Designing a nanobody against an MmcQ/YjbR family protein

The surface covered by this nanobody consisted mostly of loops, with a few strand residues, and mixed aromatic and methionine side chains with charged ones, many of them basic. It belonged to the target, an MmcQ/YjbR family DNA-binding protein from Oscillospiraceae. No experiment supports the structures or binding outcomes described here; all are computed predictions.

Target sequence: MNEKQLLNLCLRFPDACVDYPFRDDNTPVLRHRGNRKWFGMILHLNGELCINLKCEPEKAEFWRSTYSGVTPAWHMNKLHWNTVYPNKAIPLRDLQEMIEDSYQLTQSHQKGKSV

Starting nanobody sequence: QVQLVESGGGLVQAGGSLRLSCAASGRDLDLLGMGWFRQAQGKEREFVATILLELESTYYTNSVKGRFTISRDDATNTVYLQMNSLKPEDTAIYYCAATRPISLRLLGKPSDYGYWGQGTQVTVSS

Computed backbone of the complex, before any changes:
């Protein structure tokens, strides 16, 4: 899987967009259009494609214990964020679940009709 | 152009608590981080704590770990510094600081921050 394919998986949600907020590099950030919250950050660490995704702490520990390609997040709160390496033997279904969880955890609540 | 407004400073006895607030307002509030520095009389401004807003990472200088907690309001561009178990050496002017996304790096120096509040006095009596 390459960066474009990973980005497309993240952009399938209705309120998802890509942004490039850093002045000095082109790090892609996945954001909600409405509330501007970040739900993903695409990185290359030691030449390897990865994505930082938000996760509930207990579920984050589950994923880390299940896959060597899931580690505590770089640059982010390690209790709530994982670094996920999509090319380190992670099933596509589980990757899609991790992306969807991050999108939902950063969503406005149901009262977002007024937000 | 970002304006930072601090509140919550004052006089407290040693062992007491204070909560500082910093509200950011203005144009283009897409900030990377907000934090606190302090300056005791006759000393240089020193790092206290910072939070990377969207990344939710927190960093503390060693002398305040376990006593101070930085947090944010999810709905606003406001950060708080909860200061517990205060000591006379915590006496200083406390400054709120903020920065835009330039790069991912450690934000522990005053030069890392582009916006500053006017400061609020915290005085801890023995």
């Amino acid at each position: 899987m390459n960066e474009k394919q990973l980005l497309n998986l993240c952009l399938r949600f209705p309120d998802a967009c890509v942004d490039y907020p850093f002045r000095d590099d082109n790090t892609p950030v996945l954001r909600h259009r409405g509330n501007r919250k970040w739900f993903g950050m695409i990185l290359h660490l030691n030449g390897e494609l990865c994505i930082n995704l938000k996760c509930e702490p207990e579920k984050a520990e589950f994923w880390r214990s299940t896959y060597s390609g899931v580690t505590p997040a770089w640059h982010m709160n390690k209790l709530h964020w994982n670094t996920v390496y999509p090319n380190k033997a992670i099933p596509l279904r589980d990757l899609q679940e991790m992306i969807e969880d991050s999108y939902q955890l950063t969503q406005s609540h149901q009262k977002g009709k007024s937000v | 152009q970002v304006q930072l407004v601090e509140s919550g400073g004052g006089l407290v006895q040693a062992g007491g608590s204070l909560r500082l607030s910093c509200a950011a307002s203005g144009r283009d509030l897409d900030l990377l981080g907000m934090g606190w520095f302090r300056q005791a009389q006759g000393k240089e401004r020193e790092f206290v704590a910072t939070i990377l807003l969207e990344l939710e990472s927190t960093y503390y200088t060693n002398s305040v770990k376990g006593r101070f907690t930085i947090s944010r309001d999810d709905a606003t561009n406001t950060v708080y510094l909860q200061m517990n178990s205060l000591k006379p050496e915590d006496t200083a002017i406390y400054y709120c600081a903020a920065t835009r996304p330039i790069s991912l790096r450690l934000l522990g120096k005053p030069s890392d921050y582009g916006y500053w509040g006017q400061g609020t006095q915290v005085t801890v009596s023995s």

Numbering is sequential along each chain and follows no antibody scheme. In the starting model, the binder's CDR1 loop reached target Phe22 and Arg31, CDR2 met target Trp38, Lys54, Trp81 and the stretch from His75 to Asn77, and CDR3 lay mainly along target Pro21 through Asp24. Each mutant combined several replacements in the binder and was compared with the incumbent, the best design so far, from which it was made.

1. Asp30 to Glu, Ser57 to Arg and Ser103 to Phe were together predicted to be strongly damaging. Binder Asp30 had formed a salt bridge with target Arg31, and binder Ser57 had hydrogen-bonded to the backbone of target His75 and Asn77. Arginine may have been too large there, but the mutant could not be placed reliably.

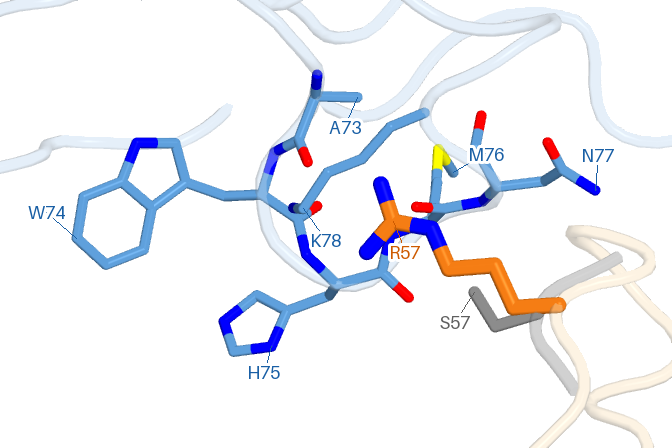
Ser57 to Arg, overlaid on the incumbent's pose near target His75, Met76 and Asn77, with the old side chain gray, the new one orange and target residues blue. Each close-up shows one of several predicted models, with close polar atoms joined by dashes; only those that persist from model to model count as bonds in the text.

2. With Gly33 to Gln, Glu54 to Asp, Ile102 to Leu and Ser103 to Asn, predicted binding was greatly reduced. Binder Glu54 had rested against target Trp38 and hydrogen-bonded to its backbone, while binder Ile102 had made main-chain bonds to target Arg23 and Asp24. No dependable complex emerged to show what had changed.

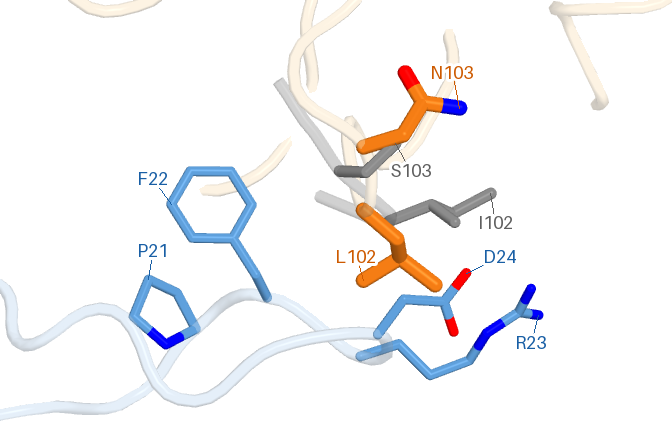
Ile102 to Leu and Ser103 to Asn, overlaid on the incumbent's pose beside target Pro21 through Asp24.

3. Glu54 to Ile, Glu56 to Phe and Ser103 to Trp were expected to reduce affinity sharply. Binder Glu56 had paired with target Lys54 and hydrogen-bonded to target Trp81, roles that phenylalanine cannot fill. The new binding geometry was uncertain, but removing acids from a basic surface was a plausible cost.

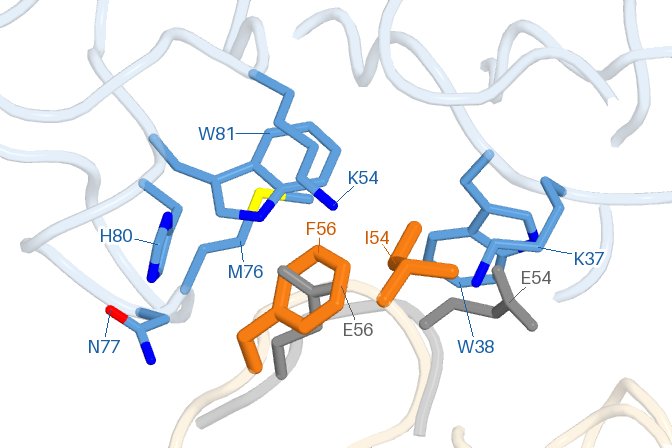
Glu54 to Ile and Glu56 to Phe, overlaid on the incumbent's pose near target Trp38, Lys54 and Trp81.

4. The mutant carrying Leu32 to Ile, Leu52 to Phe, Ser57 to Gln and Leu104 to Glu had much reduced predicted binding. Binder Leu104 had nestled against target Phe22, Met41 and His75. Burying a carboxylate in that largely nonpolar patch would probably be costly, although no trustworthy pose was available to check this.

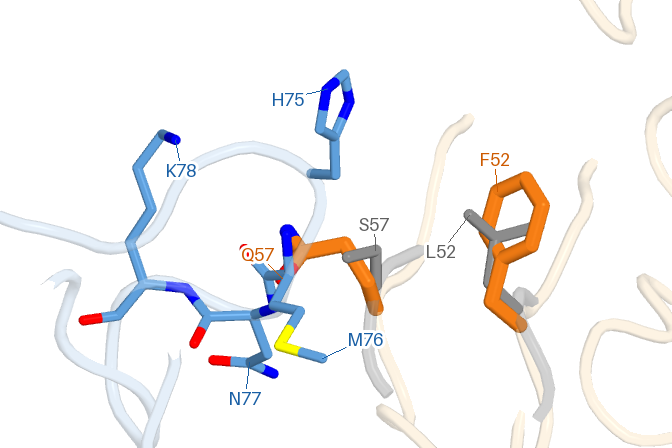
Ser57 to Gln and Leu52 to Phe, overlaid on the incumbent's pose near target His75 through Lys78.

5. Leu55 to Ile, Ser57 to Trp and Ser103 to His were predicted to be damaging. Binder Leu55 had fitted among target Trp38, His75 and Met76. Isoleucine branches closer to the backbone and, with a bulky tryptophan nearby, may have disturbed this fit; the mutant's own contacts remained uncertain.

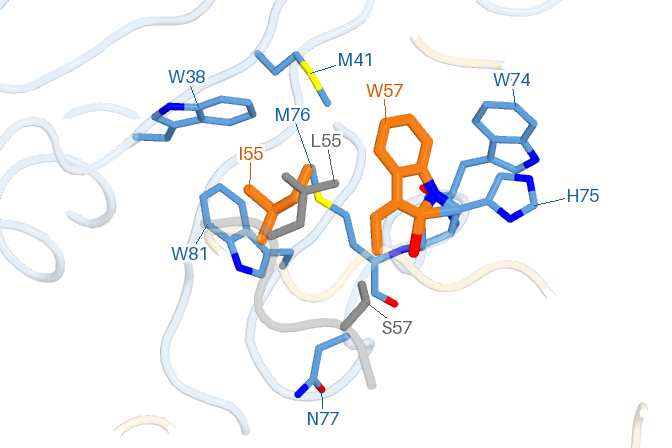
Leu55 to Ile and Ser57 to Trp near target Trp38, His75 and Met76.

6. After Leu53 to Ile, Pro101 to Arg and Ile102 to Leu, predicted binding was improved, and this mutant became the incumbent. Binder Pro101 had packed against target Pro21 and Phe22 and bonded to the Arg23 backbone; arginine instead hydrogen-bonded to the Phe22 backbone. Binder Leu102 kept the main-chain bond to target Arg23 but not to Asp24, and position 53 made no lasting contact. Elsewhere, binder Leu32 gained packing with target Trp38 and binder Asp112 a salt bridge with target Arg23, while binder Leu104 left target Met41. The benefit may thus have come from a resettling of the loops.

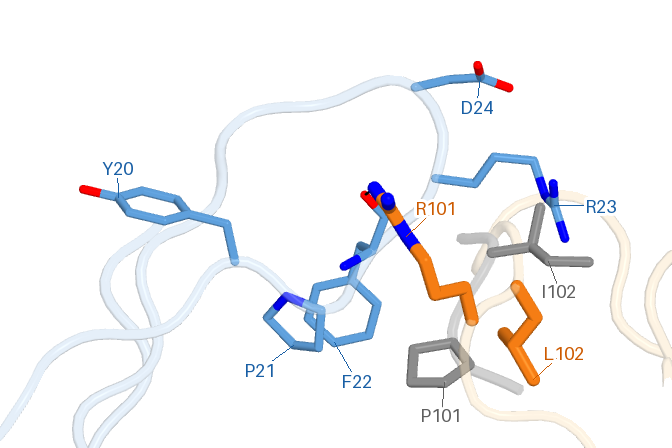
Pro101 to Arg and Ile102 to Leu beside target Tyr20 through Asp24.

7. Gly33 to Gln, Leu55 to Met, Asp112 to Asn and Gly114 to Asp were predicted to be advantageous and were all carried forward. The longer, flexible Met55 kept leucine's contacts and also reached target Phe22 and Met41. Binder Asp114 took over the salt bridge with target Arg23, which also gained hydrogen bonds from binder Asn112 and Thr99 and packing from binder Arg101. Binder Gln33 had no regular partner. Fuller nonpolar packing and a better enclosed arginine could both have contributed.

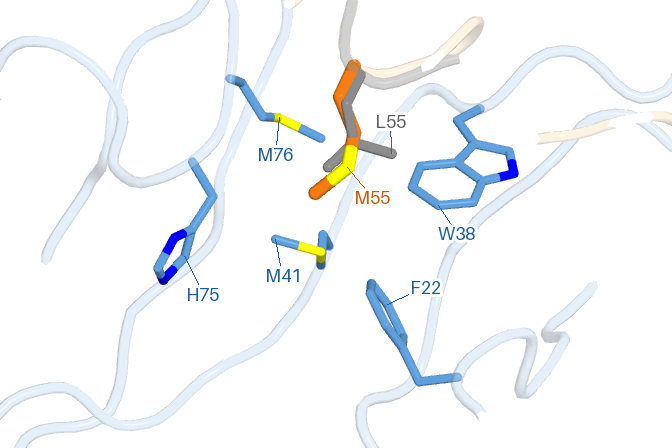
Leu55 to Met among target Phe22, Trp38, Met41, His75 and Met76.

8. Asp28 to Thr, Glu54 to Asp, Ser103 to Asn and Asn112 to Glu were expected to reduce affinity. The shorter Asp54 still held target Trp38 but lost the packing and salt bridge with target Lys37. Binder Asn103 only grazed target Arg23 and Asp24, which serine had engaged. A new salt bridge from binder Glu112 to target Arg23 apparently did not compensate.

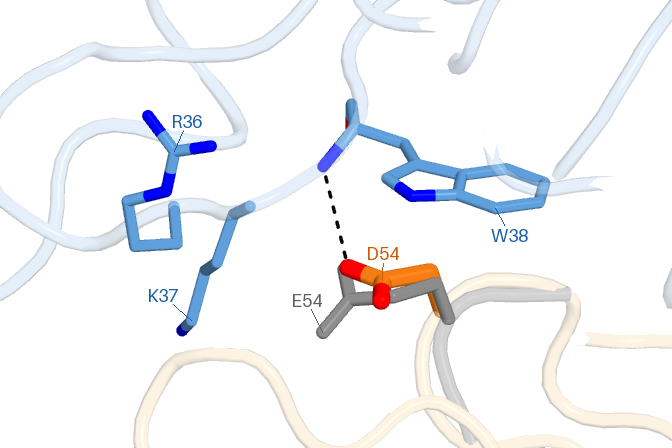
Glu54 to Asp beside target Arg36, Lys37 and Trp38.

9. With Arg101 to Phe, Asn112 to Arg and Asp114 to Gly, predicted binding was severely reduced. Each original residue had touched target Arg23. Removing its acidic partner and introducing a positive charge nearby probably disfavored that site, though the modelling did not settle on a credible arrangement.

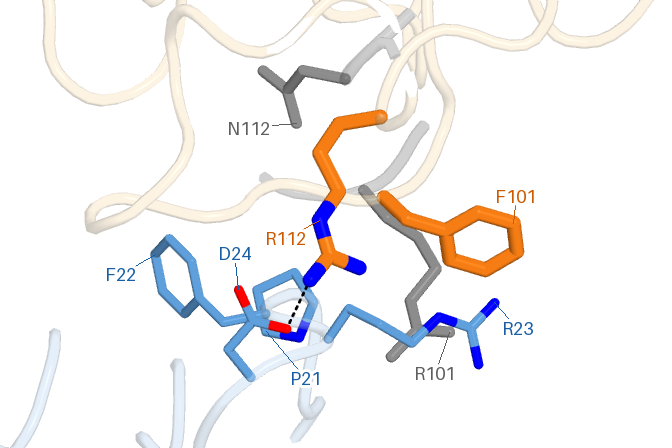
Arg101 to Phe and Asn112 to Arg near target Pro21 through Asp24.

10. The combination of Leu32 to Phe, Ser103 to Asn and Asn112 to Val was predicted to be highly damaging. Binder Leu32 had lain against target Pro21 and Trp38, where a ring might fit poorly, and valine could not reproduce the side-chain hydrogen bond from binder Asn112 to target Arg23. Without a reliable pose, both explanations remained tentative.

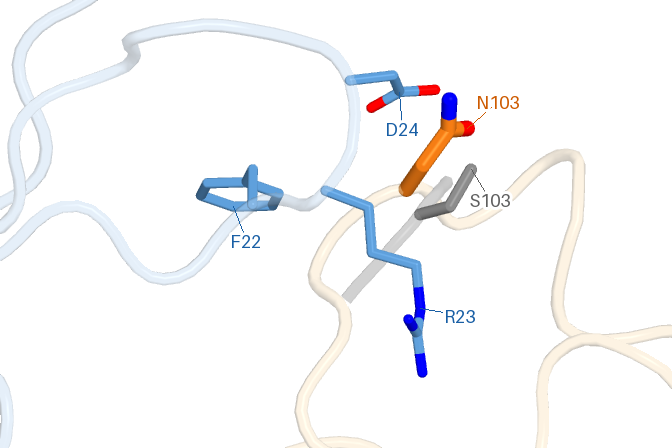
Ser103 to Asn, overlaid on the incumbent's pose beside target Phe22, Arg23 and Asp24.

11. Ser57 to Thr, Thr99 to Ala and Ser103 to Asn were expected to enhance affinity, giving a new incumbent. Binder Thr57, with its added methyl group, traded a hydrogen bond to the target His75 backbone for packing against Met76. Binder Ala99 and Asn103 gave up hydrogen bonds to target Arg23 and Asp24, respectively. Meanwhile, binder Arg101 gained bonds to the backbone of target Tyr20 and Pro21 and packed against the latter, perhaps outweighing those losses. Asn103 had appeared in earlier rejected mutants, a reminder that a group's outcome does not judge each member.

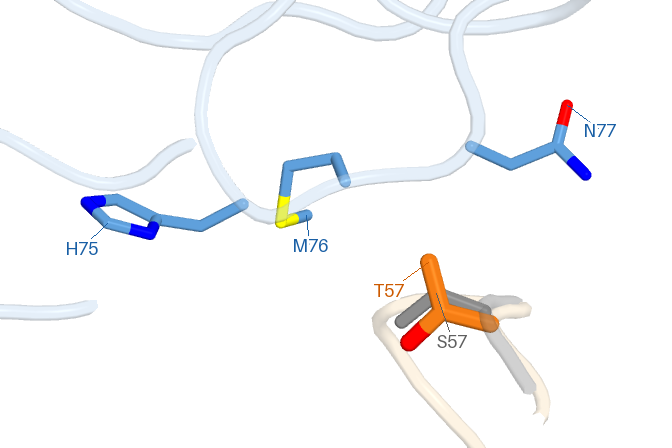
Ser57 to Thr beside target His75, Met76 and Asn77.

12. Leu29 to Thr, Leu104 to Val and Asn112 to Asp reduced predicted binding. The shorter Val104 still touched target Phe22 but no longer reached His75, and binder Asp112 held target Arg23 only through its backbone. Binder Arg101 also lost its bonds to target Tyr20 and Pro21, suggesting a looser CDR3.

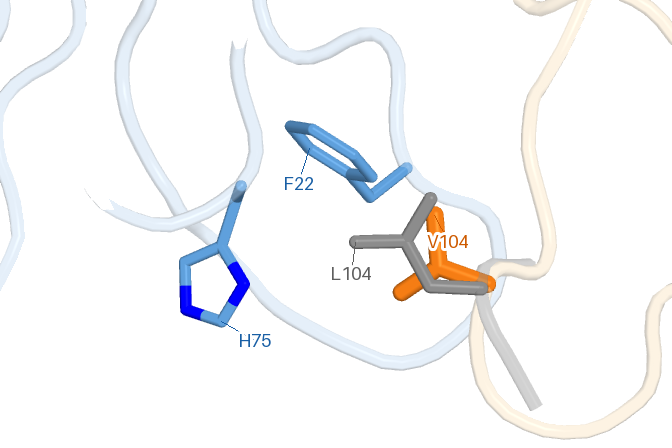
Leu104 to Val near target Phe22 and His75.

13. Asp28 to Phe, Ala99 to Gly, Asn103 to Gln and Leu104 to Val were predicted to be very damaging. Binder Gln103 added packing with target Asp24, but target His75 lost contact with both binder Val104 and Met55. Binder Arg101 and Leu102 also lost packing against target Pro21 and Trp38, respectively. Valine again seemed too short, and glycine may have made the loop more mobile.

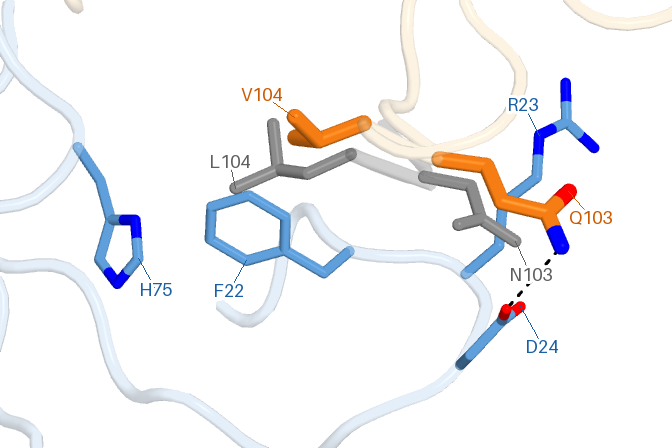
Asn103 to Gln and Leu104 to Val near target Phe22, Arg23, Asp24 and His75.

14. For Leu32 to Val, Ala99 to Trp and Leu104 to Ser, a large reduction in affinity was expected. Binder Val32 fell away from target Pro21 and Trp38, and binder Ser104 exchanged packing with target Phe22 and His75 for a hydrogen bond to Asp24. Although binder Trp99 lay against target Arg23, the new contacts seemed a poor substitute for those of the leucines.

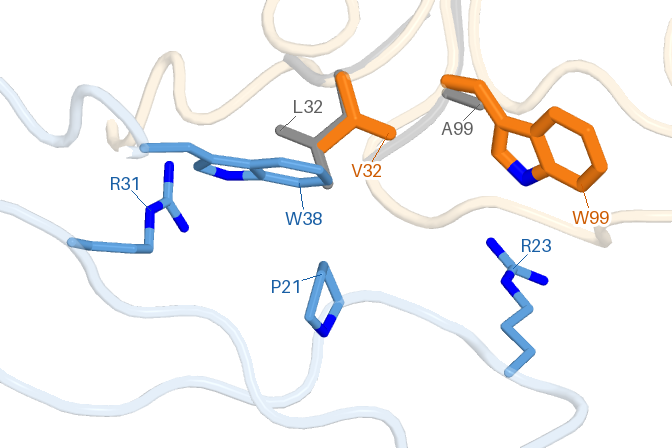
Leu32 to Val and Ala99 to Trp near target Pro21, Arg23, Arg31 and Trp38.

15. Leu29 to Phe, Asp30 to Glu and Leu32 to Gly were predicted to be damaging. Binder Glu30 preserved the salt bridges with target Arg31 and Arg36 but approached the like-charged Asp19. Glycine removed the binder's position 32 packing against target Pro21 and Trp38, and binder Phe29 found no steady partner. Repulsion and lost packing were both plausible causes.

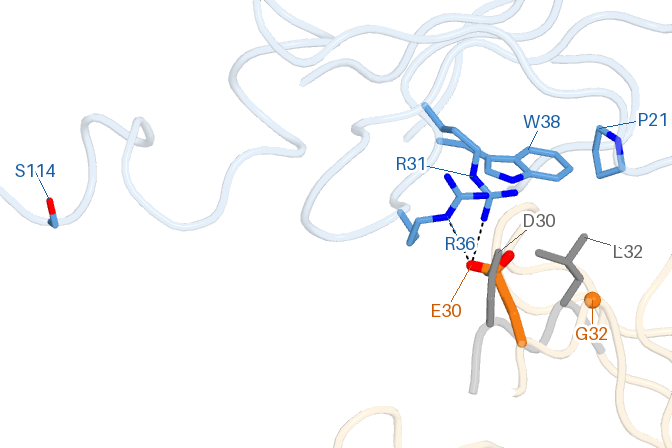
Asp30 to Glu and Leu32 to Gly near target Pro21, Arg31, Arg36 and Trp38.

16. With Leu29 to Ala, Leu32 to Phe and Asp114 to Ser, predicted binding was greatly reduced. Binder Ala29 gained contacts with target Arg31 and Arg36, and binder Phe32 added target Arg31 to leucine's partners. However, binder Ser114 lost the salt bridge with target Arg23, a likely cost, and binder Asp30 and Arg101 lost packing with target Arg36 and Pro21, respectively.

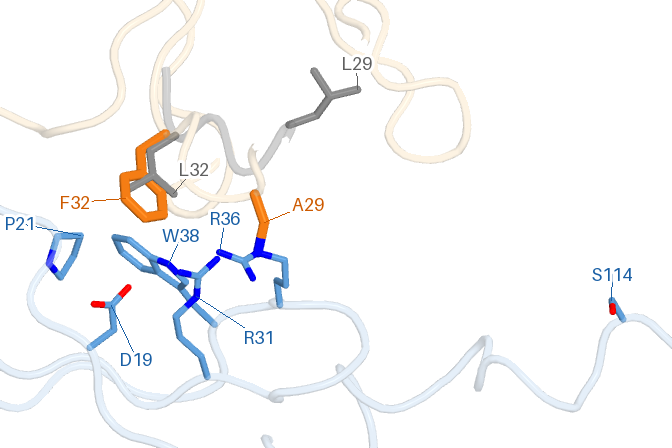
Leu32 to Phe and Leu29 to Ala near target Pro21, Arg31, Arg36 and Trp38.

17. Asp28 to Thr, Glu54 to Asp and Arg105 to Lys were expected to reduce affinity steeply. Binder Asp54 stayed on target Trp38 but paired with Arg31 instead of Lys37, and binder Arg101 lost some of its hold on target Tyr20 and Pro21. Binder positions 28 and 105 had made little or no contact. As in mutant 8, glutamate's extra reach appeared useful, although both mutants also shared Asp28 to Thr.

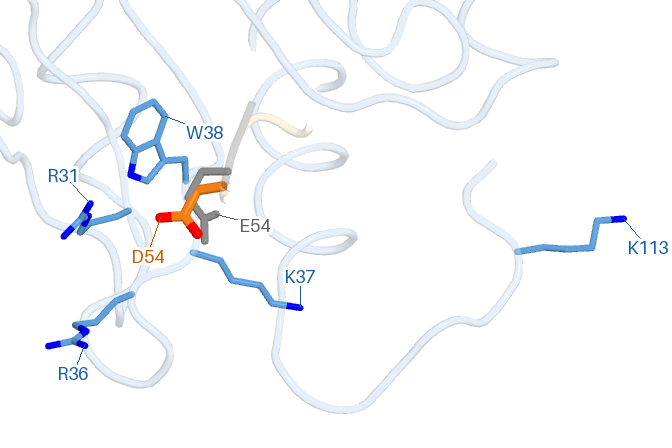
Glu54 to Asp near target Arg31, Arg36, Lys37 and Trp38.

18. Asp28 to Glu, Ile53 to Val and Asn112 to Asp were predicted to be damaging. Binder positions 28 and 53 had no stable target contact before or after. As in mutant 12, binder Asp112 lost the side-chain hydrogen bond to target Arg23 without forming a salt bridge. Binder Met55 also shifted from target His75 to Met41, and binder Arg101 released target Tyr20, so the cost may have been distributed.

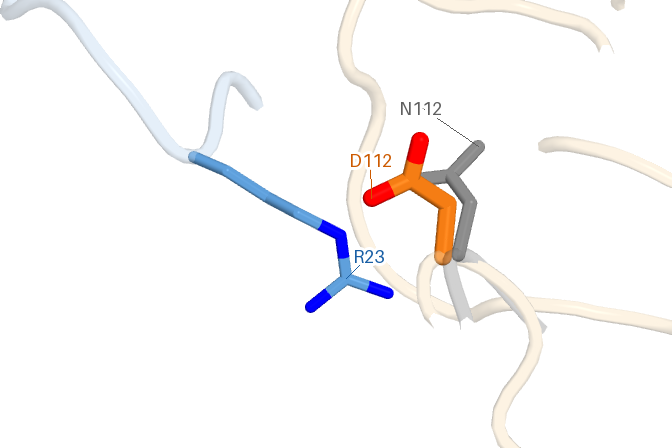
Asn112 to Asp beside target Arg23.

The best design overall was mutant 11, with a confidently modelled interface and predicted binding greatly improved over the start. It carried Gly33 to Gln, Leu53 to Ile, Leu55 to Met, Ser57 to Thr, Thr99 to Ala, Pro101 to Arg, Ile102 to Leu, Ser103 to Asn, Asp112 to Asn and Gly114 to Asp.

Final nanobody sequence: QVQLVESGGGLVQAGGSLRLSCAASGRDLDLLQMGWFRQAQGKEREFVATILIEMETTYYTNSVKGRFTISRDDATNTVYLQMNSLKPEDTAIYYCAAARRLNLRLLGKPSNYDYWGQGTQVTVSS

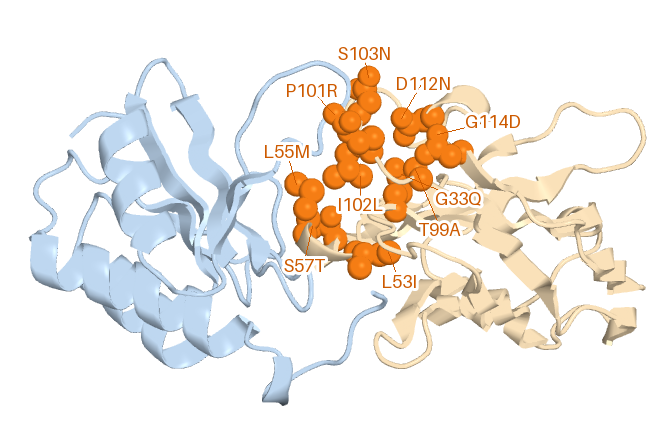
The final complex, with the target pale blue, the binder pale orange and side chains that differ from the start as orange spheres.

Because no replacement was tested alone, the preferences at individual positions were inferences. The predictions favored acids of suitable length facing the target's basic residues: binder Asp30 at target Arg31 and Arg36, binder Glu54 at target Lys37, and binder Glu56 at target Lys54. Around target Arg23, they favored binder Asp114 as the charged partner and a neutral Asn112 for hydrogen bonding, with binder Arg101 and Leu102 holding the backbone of that target loop.

For packing, the predictions favored binder Leu32 against target Pro21 and Trp38, binder Met55 among target Trp38, His75 and Met76, a small binder Thr57 on target Met76, and binder Leu104 spanning target Phe22 and His75. They argued against combinations that shortened or removed the binder's Glu54, removed its acids at 56 or 114, put bulky residues at 57, replaced Asn112, or exchanged the leucines at 32 and 104 for smaller or polar side chains.